Scientist: The target is lysozyme from the beetle Callosobruchus maculatus, and the binder is an antibody Fv.

Target sequence: MAAPDKTAFRALAVYVMIAMVMSQEADQKCLGCICEAVSGCDTSSKCEGDKCGPYRISPAYWADAGKPTVNGESPDGATAYTNCVSDKSCAGSAVKAYMAKYKKDCNGDGVIDCDDFILIHLFGGDACTEHKLPGAVESRYEKCMKG

Starting design: VH: EVQLQESGPSLVKPSQTLSLTCSVTGDVEKILGLSWIRKFPGNKLEYMGYISDKDKTYYHPSLKSRISITRDTSKNQHYLQLSSVTTEDTATYYCANNGFKYWGEGTLVTVSA VL: DIVLTQSPATLSVTPGDSVSLSCRASQSVDKYLHWYQQKSHESPRLLIKYATTLESGIPSRFSGSGSGTDFTLSINSVETEDFGMYFCQQLSGRLRTFGGGTKLEIK

Structure prediction before any mutation:
Amino acid sequence: MAAPDKTAFRALAVYVMIAMVMSQEADQKCLGCICEAVSGCDTSSKCEGDKCGPYRISPAYWADAGKPTVNGESPDGATAYTNCVSDKSCAGSAVKAYMAKYKKDCNGDGVIDCDDFILIHLFGGDACTEHKLPGAVESRYEKCMKG
Amino acid sequence: EVQLQESGPSLVKPSQTLSLTCSVTGDVEKILGLSWIRKFPGNKLEYMGYISDKDKTYYHPSLKSRISITRDTSKNQHYLQLSSVTTEDTATYYCANNGFKYWGEGTLVTVSA
Amino acid sequence: DIVLTQSPATLSVTPGDSVSLSCRASQSVDKYLHWYQQKSHESPRLLIKYATTLESGIPSRFSGSGSGTDFTLSINSVETEDFGMYFCQQLSGRLRTFGGGTKLEIK
């Protein structure tokens, strides 16, 4: 019997460290509370202006997130944006990609967490340091994060 | 457009408490939190600390026993208190937003007998 | 504590020259580094945010590069209004430290 592969053991240890670091980004609770704050996680394909779906994602936001798609669709197809942002899983992937690209300490408390991610979500990666959450959005977000 | 303006005494005696105010005018909603920074003679900048939009504070470790940063959101004012000052606290004091895009004009504070 | 070392301390150039200013961090600050210009009797002016992003209203002759520990501010074709002090600042955590500065002066 061959001894356990030290390379596989070290790869697993590195994977665990990477997974622990990645789990400190926009996690599932954070995504759910962003969704709740902006739309109540409404599963319809409703739009408010150019922002559509349960995460209220615009075409520009979706493009900047790397144009994720459902069902192997071409990102250049006429329905790629609407299908993705209307699908909670695909829209969530767009939010995660957007946050990975733009994560920063928006509210100035020295840590990067969901309080920053919702600001980035609403105001973009450049302007998030210059805006407060609207009162109703803030109330729903904070209630969700505490619950 | 946002404007920040520091105010307070220009001369403080050793062992006293330095108290400064940063007043925020214009688009005050662009200020999520505020930092205090000082510039010593010889062009050395020192980050002193911040207060966030959730009233969380952080202080430079060398100042932690002597510094207090507070705010009054109803007045759009932020405050710095630095106790037990010495001549080594002589500096130009700035307030800046936590994105560091907006800075006050700075106020020179001299600590001397 | 993260120490930022700027070099050179002084850089003497003729208008029209292209220059590069260095900022080196004692440990990785990822992309969380800003560059500032400060002229005599003025407040710091943000030039570059997050290592590479040009701040709105800053001339395109300014650019930033680098990540981790080694960062560069470049000025393509220095103009007379560019002379003054330049500072880097790291924002990777709660303590937001500044470099010692580089003085850009006319030769």
């Amino acid at each position: 019997m061959a001894a356990p592969d030290k390379t596989a053991f070290r790869a697993l240890a590195v994977y665990v460290m990477i997974a622990m670091v990645m789990s400190q980004e926009a996690d599932q609770k954070c995504l759910g509370c962003i969704c709740e704050a902006v739309s109540g996680c409404d599963t319809s394909s409703k739009c408010e202006g150019d922002k559509c779906g349960p995460y209220r994602i615009s075409p520009a936001y979706w493009a900047d997130a790397g144009k994720p798609t459902v069902n192997g669709e071409s990102p250049d197809g006429a329905t790629a944006y609407t299908n993705c942002v209307s699908d909670k899983s695909c829209a969530g992937s767009a939010v995660k990609a957007y946050m990975a690209k733009y994560k920063k300490d928006c509210n100035g408390d020295g840590v990067i967490d969901c309080d920053d991610f919702i600001l980035i979500h609403l105001f973009g990666g450049d302007a998030c340091t210059e805006h407060k959450l609207p009162g109703a959005v803030e109330s729903r977000y904070e209630k969700c994060m505490k619950g | 457009e946002v404007q920040l303006q520091e105010s307070g005494p220009s001369l403080v005696k050793p062992s006293q408490t330095l108290s400064l105010t940063c007043s925020v005018t214009g688009d005050v909603e662009k200020i999520l939190g505020l930092s205090w920074i000082r510039k010593f003679p010889g062009n050395k900048l020192e980050y002193m600390g911040y207060i966030s939009d959730k009233d969380k504070t952080y202080y430079h470790p060398s100042l932690k026993s002597r510094i207090s940063i507070t705010r009054d959101t109803s007045k759009n004012q932020h405050y710095l208190q630095l106790s037990s000052v010495t001549t080594e606290d002589t500096a130009t004091y700035y307030c800046a937003n936590n994105g560091f895009k907006y800075w006050g004009e700075g106020t020179l504070v001299t600590v001397s007998a | 504590d993260i120490v930022l070392t700027q070099s050179p301390a002084t850089l003497s150039v003729t208008p029209g020259d292209s220059v590069s200013l260095s900022c080196r961090a004692s440990q990785s600050v990822d992309k969380y580094l800003h560059w500032y210009q400060q002229k005599s009797h003025e407040s710091p002016r943000l030039l570059i945010k997050y290592a590479t992003t040009l701040e709105s209203g800053i001339p395109s002759r300014f650019s930033g590069s680098g990540s981790g520990t080694d960062f560069t501010l470049s000025i393509n074709s220095v103009e007379t209004e560019d002379f003054g002090m330049y500072f880097c600042q790291q924002l990777s955590g709660r303590l937001r430290t500044f470099g010692g500065g580089t003085k850009l002066e006319i030769k």

What is the site like?

Colleague: It consists mainly of two loop stretches, target Lys103 to Ile112 and Asp126 to Lys132, with nearby helical residues, and it mixes acidic and basic side chains. All structures and binding outcomes here are computed, not measured. Numbering runs sequentially along each chain, rather than following an antibody scheme.

Scientist: Each variant is compared with the parent, the best design so far. What happens with heavy-chain K101Q and light-chain Y32M/Y50S?

Colleague: Predicted affinity decreases sharply, so the parent stays. In the parent, heavy-chain Lys101 forms a salt bridge with target Glu130. Both light-chain tyrosines lie against target Lys104, and Tyr32 also touches target Ile112 and hydrogen-bonds to the Lys103 backbone. The variant cannot be placed reliably, so its contacts are unknown, and no single edit can be blamed.

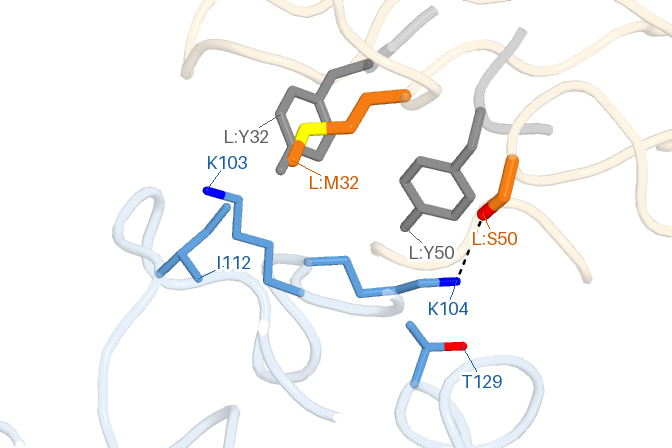
Light-chain Y32M/Y50S near target Lys103, Lys104 and Ile112, with old side chains gray, new ones orange and target residues blue. Here and below, any dashes link polar atoms that lie close in one sampled model; the text goes by what most predictions agree on, which may be fewer bonds.

Scientist: What about heavy-chain K30R/Y50F with light-chain Y50W?

Colleague: The combination is predicted to be beneficial and becomes the parent. Heavy-chain Arg30 makes a salt bridge with target Glu130, where lysine only rested against it. Heavy-chain Phe50 stays against target Gly108 but, lacking a hydroxyl, gives up hydrogen bonds to the Asp109 and Gly110 backbone. Light-chain Trp50 covers target Lys104 as tyrosine did. The new bridge or the broader ring may outweigh the losses, but this variant does not separate them.

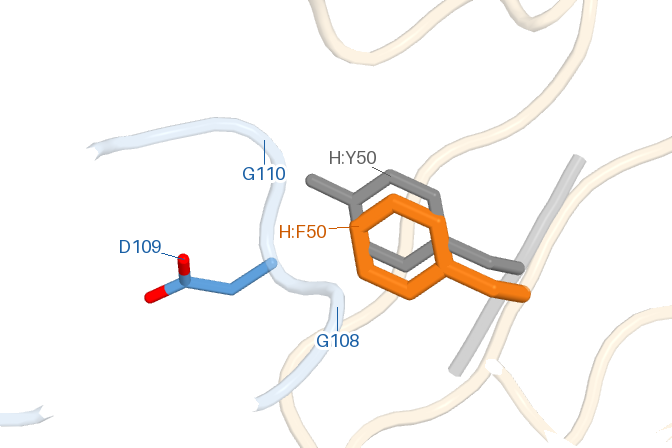
Heavy-chain Y50F beside target Gly108, Asp109 and Gly110.

Scientist: How does light-chain Y32E/W50Y fare?

Colleague: It is far inferior by the score and is dropped. No trustworthy bound structure emerges. Glutamate might seem a match for target Lys103 and Lys104, but the parent meets them with a backbone hydrogen bond and aromatic packing. Ring surface may matter more here than opposite charge, though either edit could be responsible.

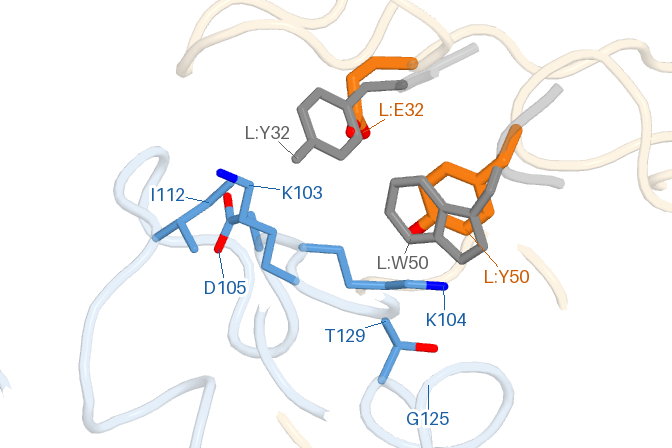
Light-chain Y32E/W50Y near target Lys103, Lys104 and Ile112.

Scientist: And heavy-chain D53Y with light-chain S92K?

Colleague: Predicted affinity increases, and both edits are carried forward. Heavy-chain Asp53, in CDR-H2, hardly reached target Lys132, whereas tyrosine lies against it and hydrogen-bonds to target Glu138. Light-chain Lys92 only grazes target Gly110, where serine had no lasting contact. The contacts point toward the tyrosine, but neither edit is tested alone.

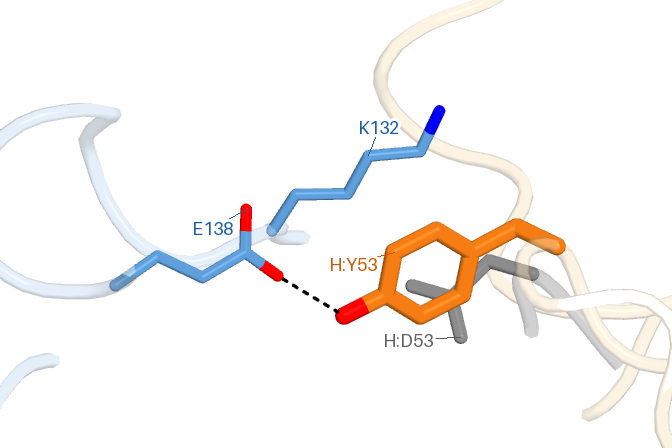
Heavy-chain D53Y with target Lys132 and Glu138.

Scientist: What does heavy-chain F50E do?

Colleague: It is predicted to be strongly deleterious, so Phe50 stays. The parent's ring rests on target Gly108 and Asp109, while the variant has no dependable placement. Glutamate probably both removes that packing and brings a negative charge toward the aspartate.

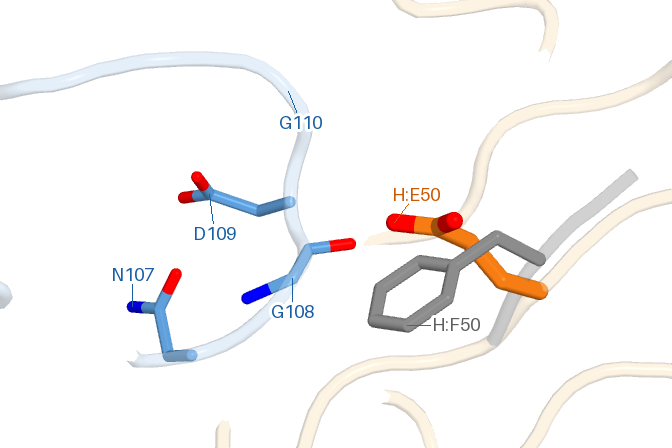
Heavy-chain F50E beside the target loop from Asn107 to Gly110.

Scientist: Suppose the edit is heavy-chain Y53R?

Colleague: That is predicted to diminish binding, and the parent stands. Arginine still lies against target Lys132, but the hydrogen bond to target Glu138 disappears and two positive charges now sit close together. An uncharged ring with a hydroxyl seems better suited to a spot between a base and an acid.

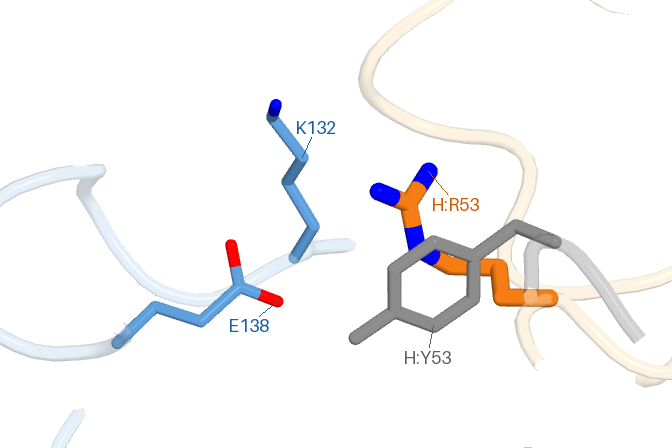
Heavy-chain Y53R with target Lys132 and Glu138.

Scientist: What comes of heavy-chain L32Q with light-chain Y32W/R94P?

Colleague: This variant is inferior by the score and is set aside. Heavy-chain Leu32 nestles against target Asn107, Glu130 and His131. Glutamine keeps much of that contact and adds hydrogen bonds to the backbone of target Cys128, Thr129 and His131. Light-chain Trp32 still touches target Lys104 and Ile112 but loses tyrosine's bond to the Lys103 backbone, while light-chain Pro94 meets target Gly110 as arginine did. The cost cannot be assigned to one edit.

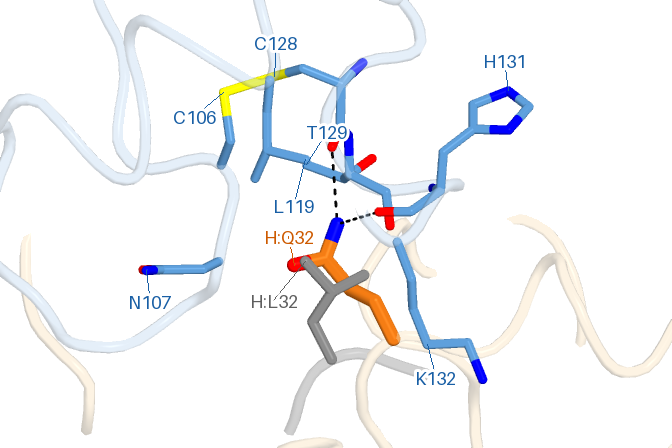
Heavy-chain L32Q among target Asn107, Cys128, Thr129 and His131.

Scientist: How about heavy-chain R30K/L32N?

Colleague: The pair is predicted to be roughly neutral, so the parent is unchanged. Heavy-chain Lys30 loses arginine's salt bridge to target Glu130. Heavy-chain Asn32 gives up leucine's contact with target Asn107 but hydrogen-bonds to the Thr129 and His131 backbone, and heavy-chain Asn97 picks up a bond to target Glu130. Gains and losses may cancel, or both edits may matter little.

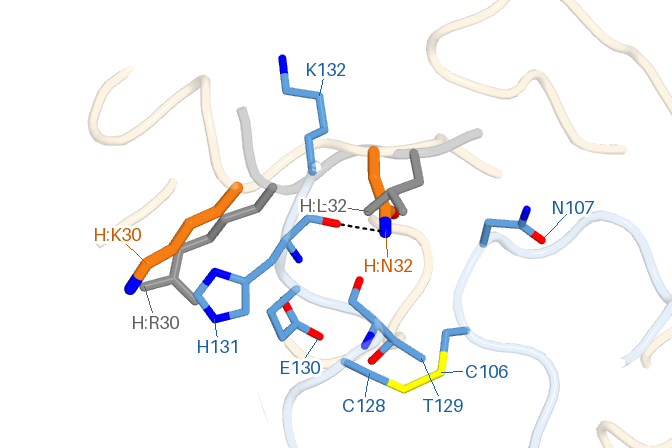
Heavy-chain R30K/L32N near target Thr129, Glu130, His131 and Lys132.

Scientist: What is the effect of light-chain R96K?

Colleague: It is predicted to boost binding and joins the parent. At this CDR-L3 position, both arginine and lysine form a salt bridge with target Asp105 and a hydrogen bond to the Gly108 backbone. The contacts therefore do not explain the gain.

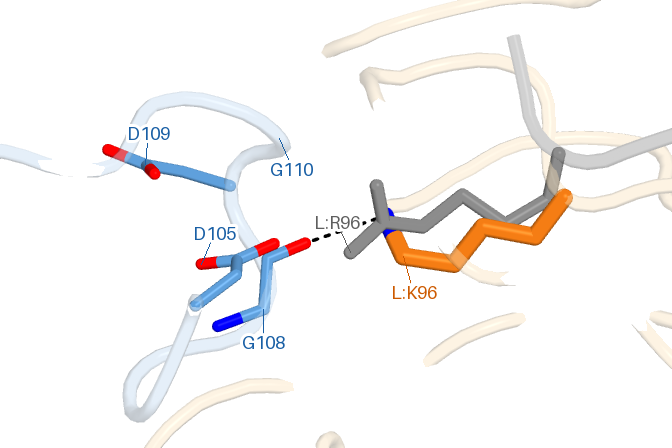
Light-chain R96K with target Asp105 and Gly108.

Scientist: And light-chain W50Y by itself?

Colleague: Predicted affinity decreases greatly, so Trp50 remains. Either ring in this CDR-L2 position rests on target Lys104. Elsewhere, however, heavy-chain Tyr53 loses target Lys132 and Glu138, and heavy-chain Lys56 loses its salt bridge to target Asp109. The larger ring may help seat the whole Fv in this parent. It also means the earlier Y32E/W50Y result cannot simply be blamed on glutamate.

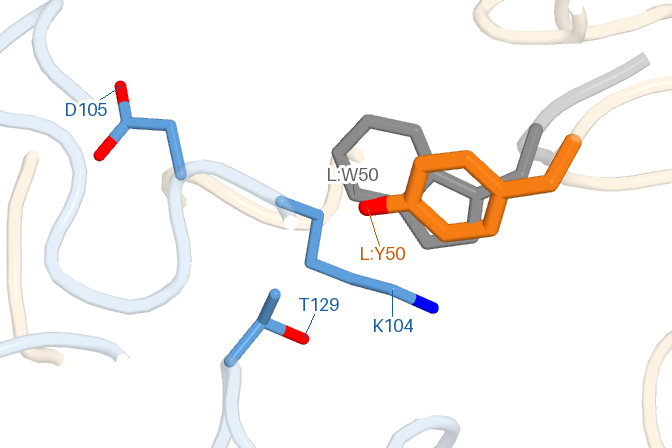
Light-chain W50Y near target Lys104, Asp105 and Thr129.

Scientist: Where does light-chain K49H/K96Q land?

Colleague: It is predicted to be highly deleterious and is not kept. Light-chain position 49, in the framework, only brushes target Asp126 with either residue. Light-chain Gln96 loses both lysine's salt bridge to target Asp105 and its bond to the Gly108 backbone. The missing charge at 96 is the likelier cause, although the edits are not separated.

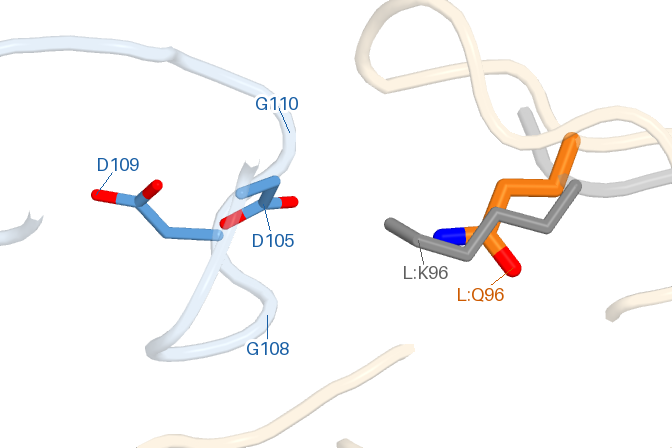
Light-chain K96Q with target Asp105 and Gly108.

Scientist: What about heavy-chain Y102I with light-chain G93R?

Colleague: Together they are predicted to diminish binding substantially, and neither is retained. Heavy-chain Tyr102 hydrogen-bonds to target Glu130, which isoleucine's side chain cannot do. Light-chain Gly93 skims target Asp105 and Gly110, whereas arginine finds no stable partner. The lost hydroxyl could matter, as could glycine's backbone flexibility.

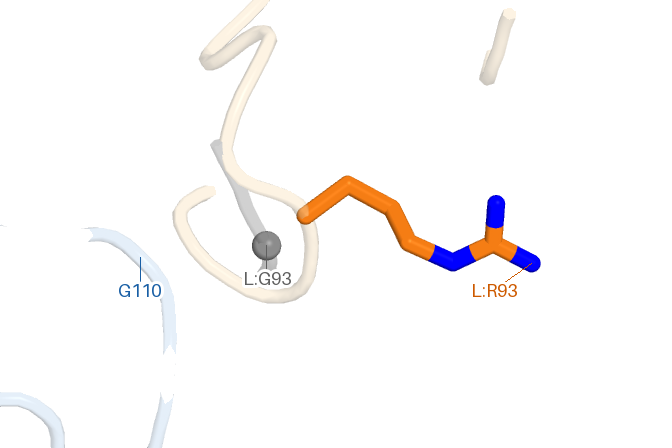
Light-chain G93R near target Gly110.

Scientist: How does heavy-chain L32Q do alone?

Colleague: It is inferior by the score, so leucine stays. In this parent, leucine in CDR-H1 contacts target Asn107, Thr129, His131 and Lys132. Glutamine again bonds to the backbone of target Cys128, Thr129 and His131, but heavy-chain Asn98 loses its own bond to that Thr129, and heavy-chain Lys56 loses its bridge to target Asp109. New hydrogen bonds may simply displace existing ones. Polarity alone is a doubtful explanation, since asparagine is tolerated here alongside R30K.

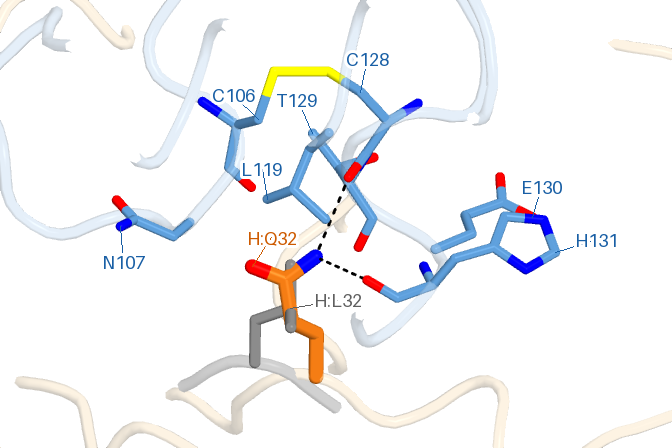
Heavy-chain L32Q among target Asn107, Cys128, Thr129 and His131.

Scientist: And heavy-chain I31V?

Colleague: The edit is predicted to be deleterious, and the parent holds. Both side chains scarcely reach target Lys132, so direct contacts do not explain it. With valine, hydrogen bonds from heavy-chain Tyr53 to target Glu138 and from heavy-chain Tyr102 to target Glu130 vanish, suggesting that isoleucine may support the binding loops indirectly.

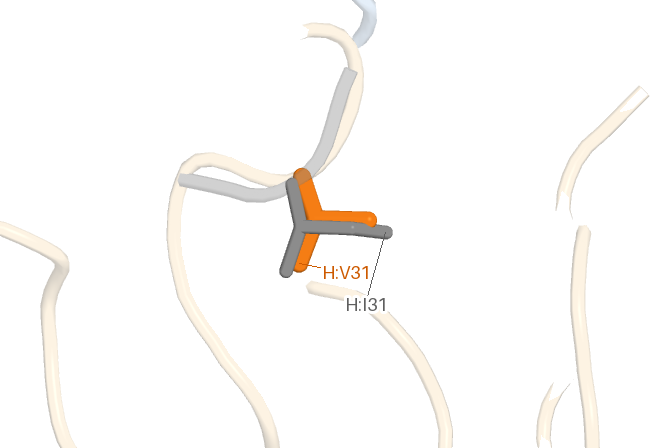
Heavy-chain I31V, with no target residue close enough to be drawn.

Scientist: Which design is best overall?

Colleague: The one carrying heavy-chain K30R/Y50F/D53Y and light-chain Y50W/S92K/R96K. It is far superior to the start by the score, and its interface is predicted with confidence.

Final design: VH: EVQLQESGPSLVKPSQTLSLTCSVTGDVERILGLSWIRKFPGNKLEYMGFISYKDKTYYHPSLKSRISITRDTSKNQHYLQLSSVTTEDTATYYCANNGFKYWGEGTLVTVSA VL: DIVLTQSPATLSVTPGDSVSLSCRASQSVDKYLHWYQQKSHESPRLLIKWATTLESGIPSRFSGSGSGTDFTLSINSVETEDFGMYFCQQLKGRLKTFGGGTKLEIK

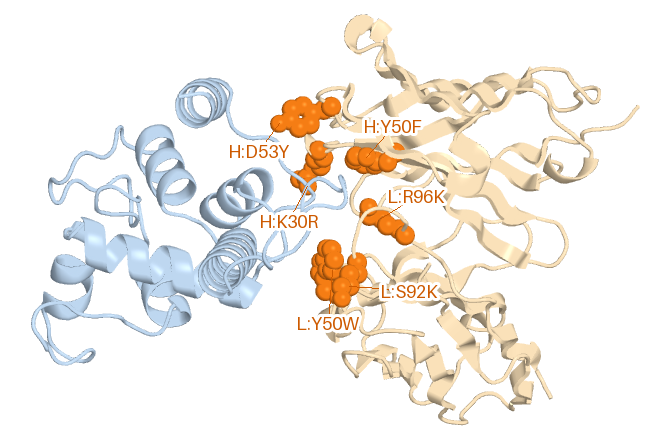
The whole final complex, with the target pale blue, the binder pale orange and side chains that differ from the start as orange spheres.

Scientist: So what does this target want from a binder?

Colleague: The predictions favor aromatic rings against its lysines and loop backbone. Light-chain Trp50 and Tyr32 cover target Lys104, heavy-chain Tyr53 spans target Lys132 and Glu138, and heavy-chain Phe50 rests on target Gly108 and Asp109.

They also favor positive partners for its acids, notably lysine over arginine at light-chain 96, facing target Asp105. In the modelled complex, heavy-chain Arg30 and Lys101 pair with target Glu130, helped by a hydrogen bond from heavy-chain Tyr102, while heavy-chain Lys54 and Lys56 meet target Glu142 and Asp109. None of those heavy-chain residues is tested alone.

Single edits argue against glutamate at heavy-chain 50, arginine at heavy-chain 53, glutamine in place of heavy-chain Leu32, and shrinking heavy-chain Ile31 or light-chain Trp50. The predictions favor preserving the surrounding network of contacts over adding hydrogen bonds at its expense.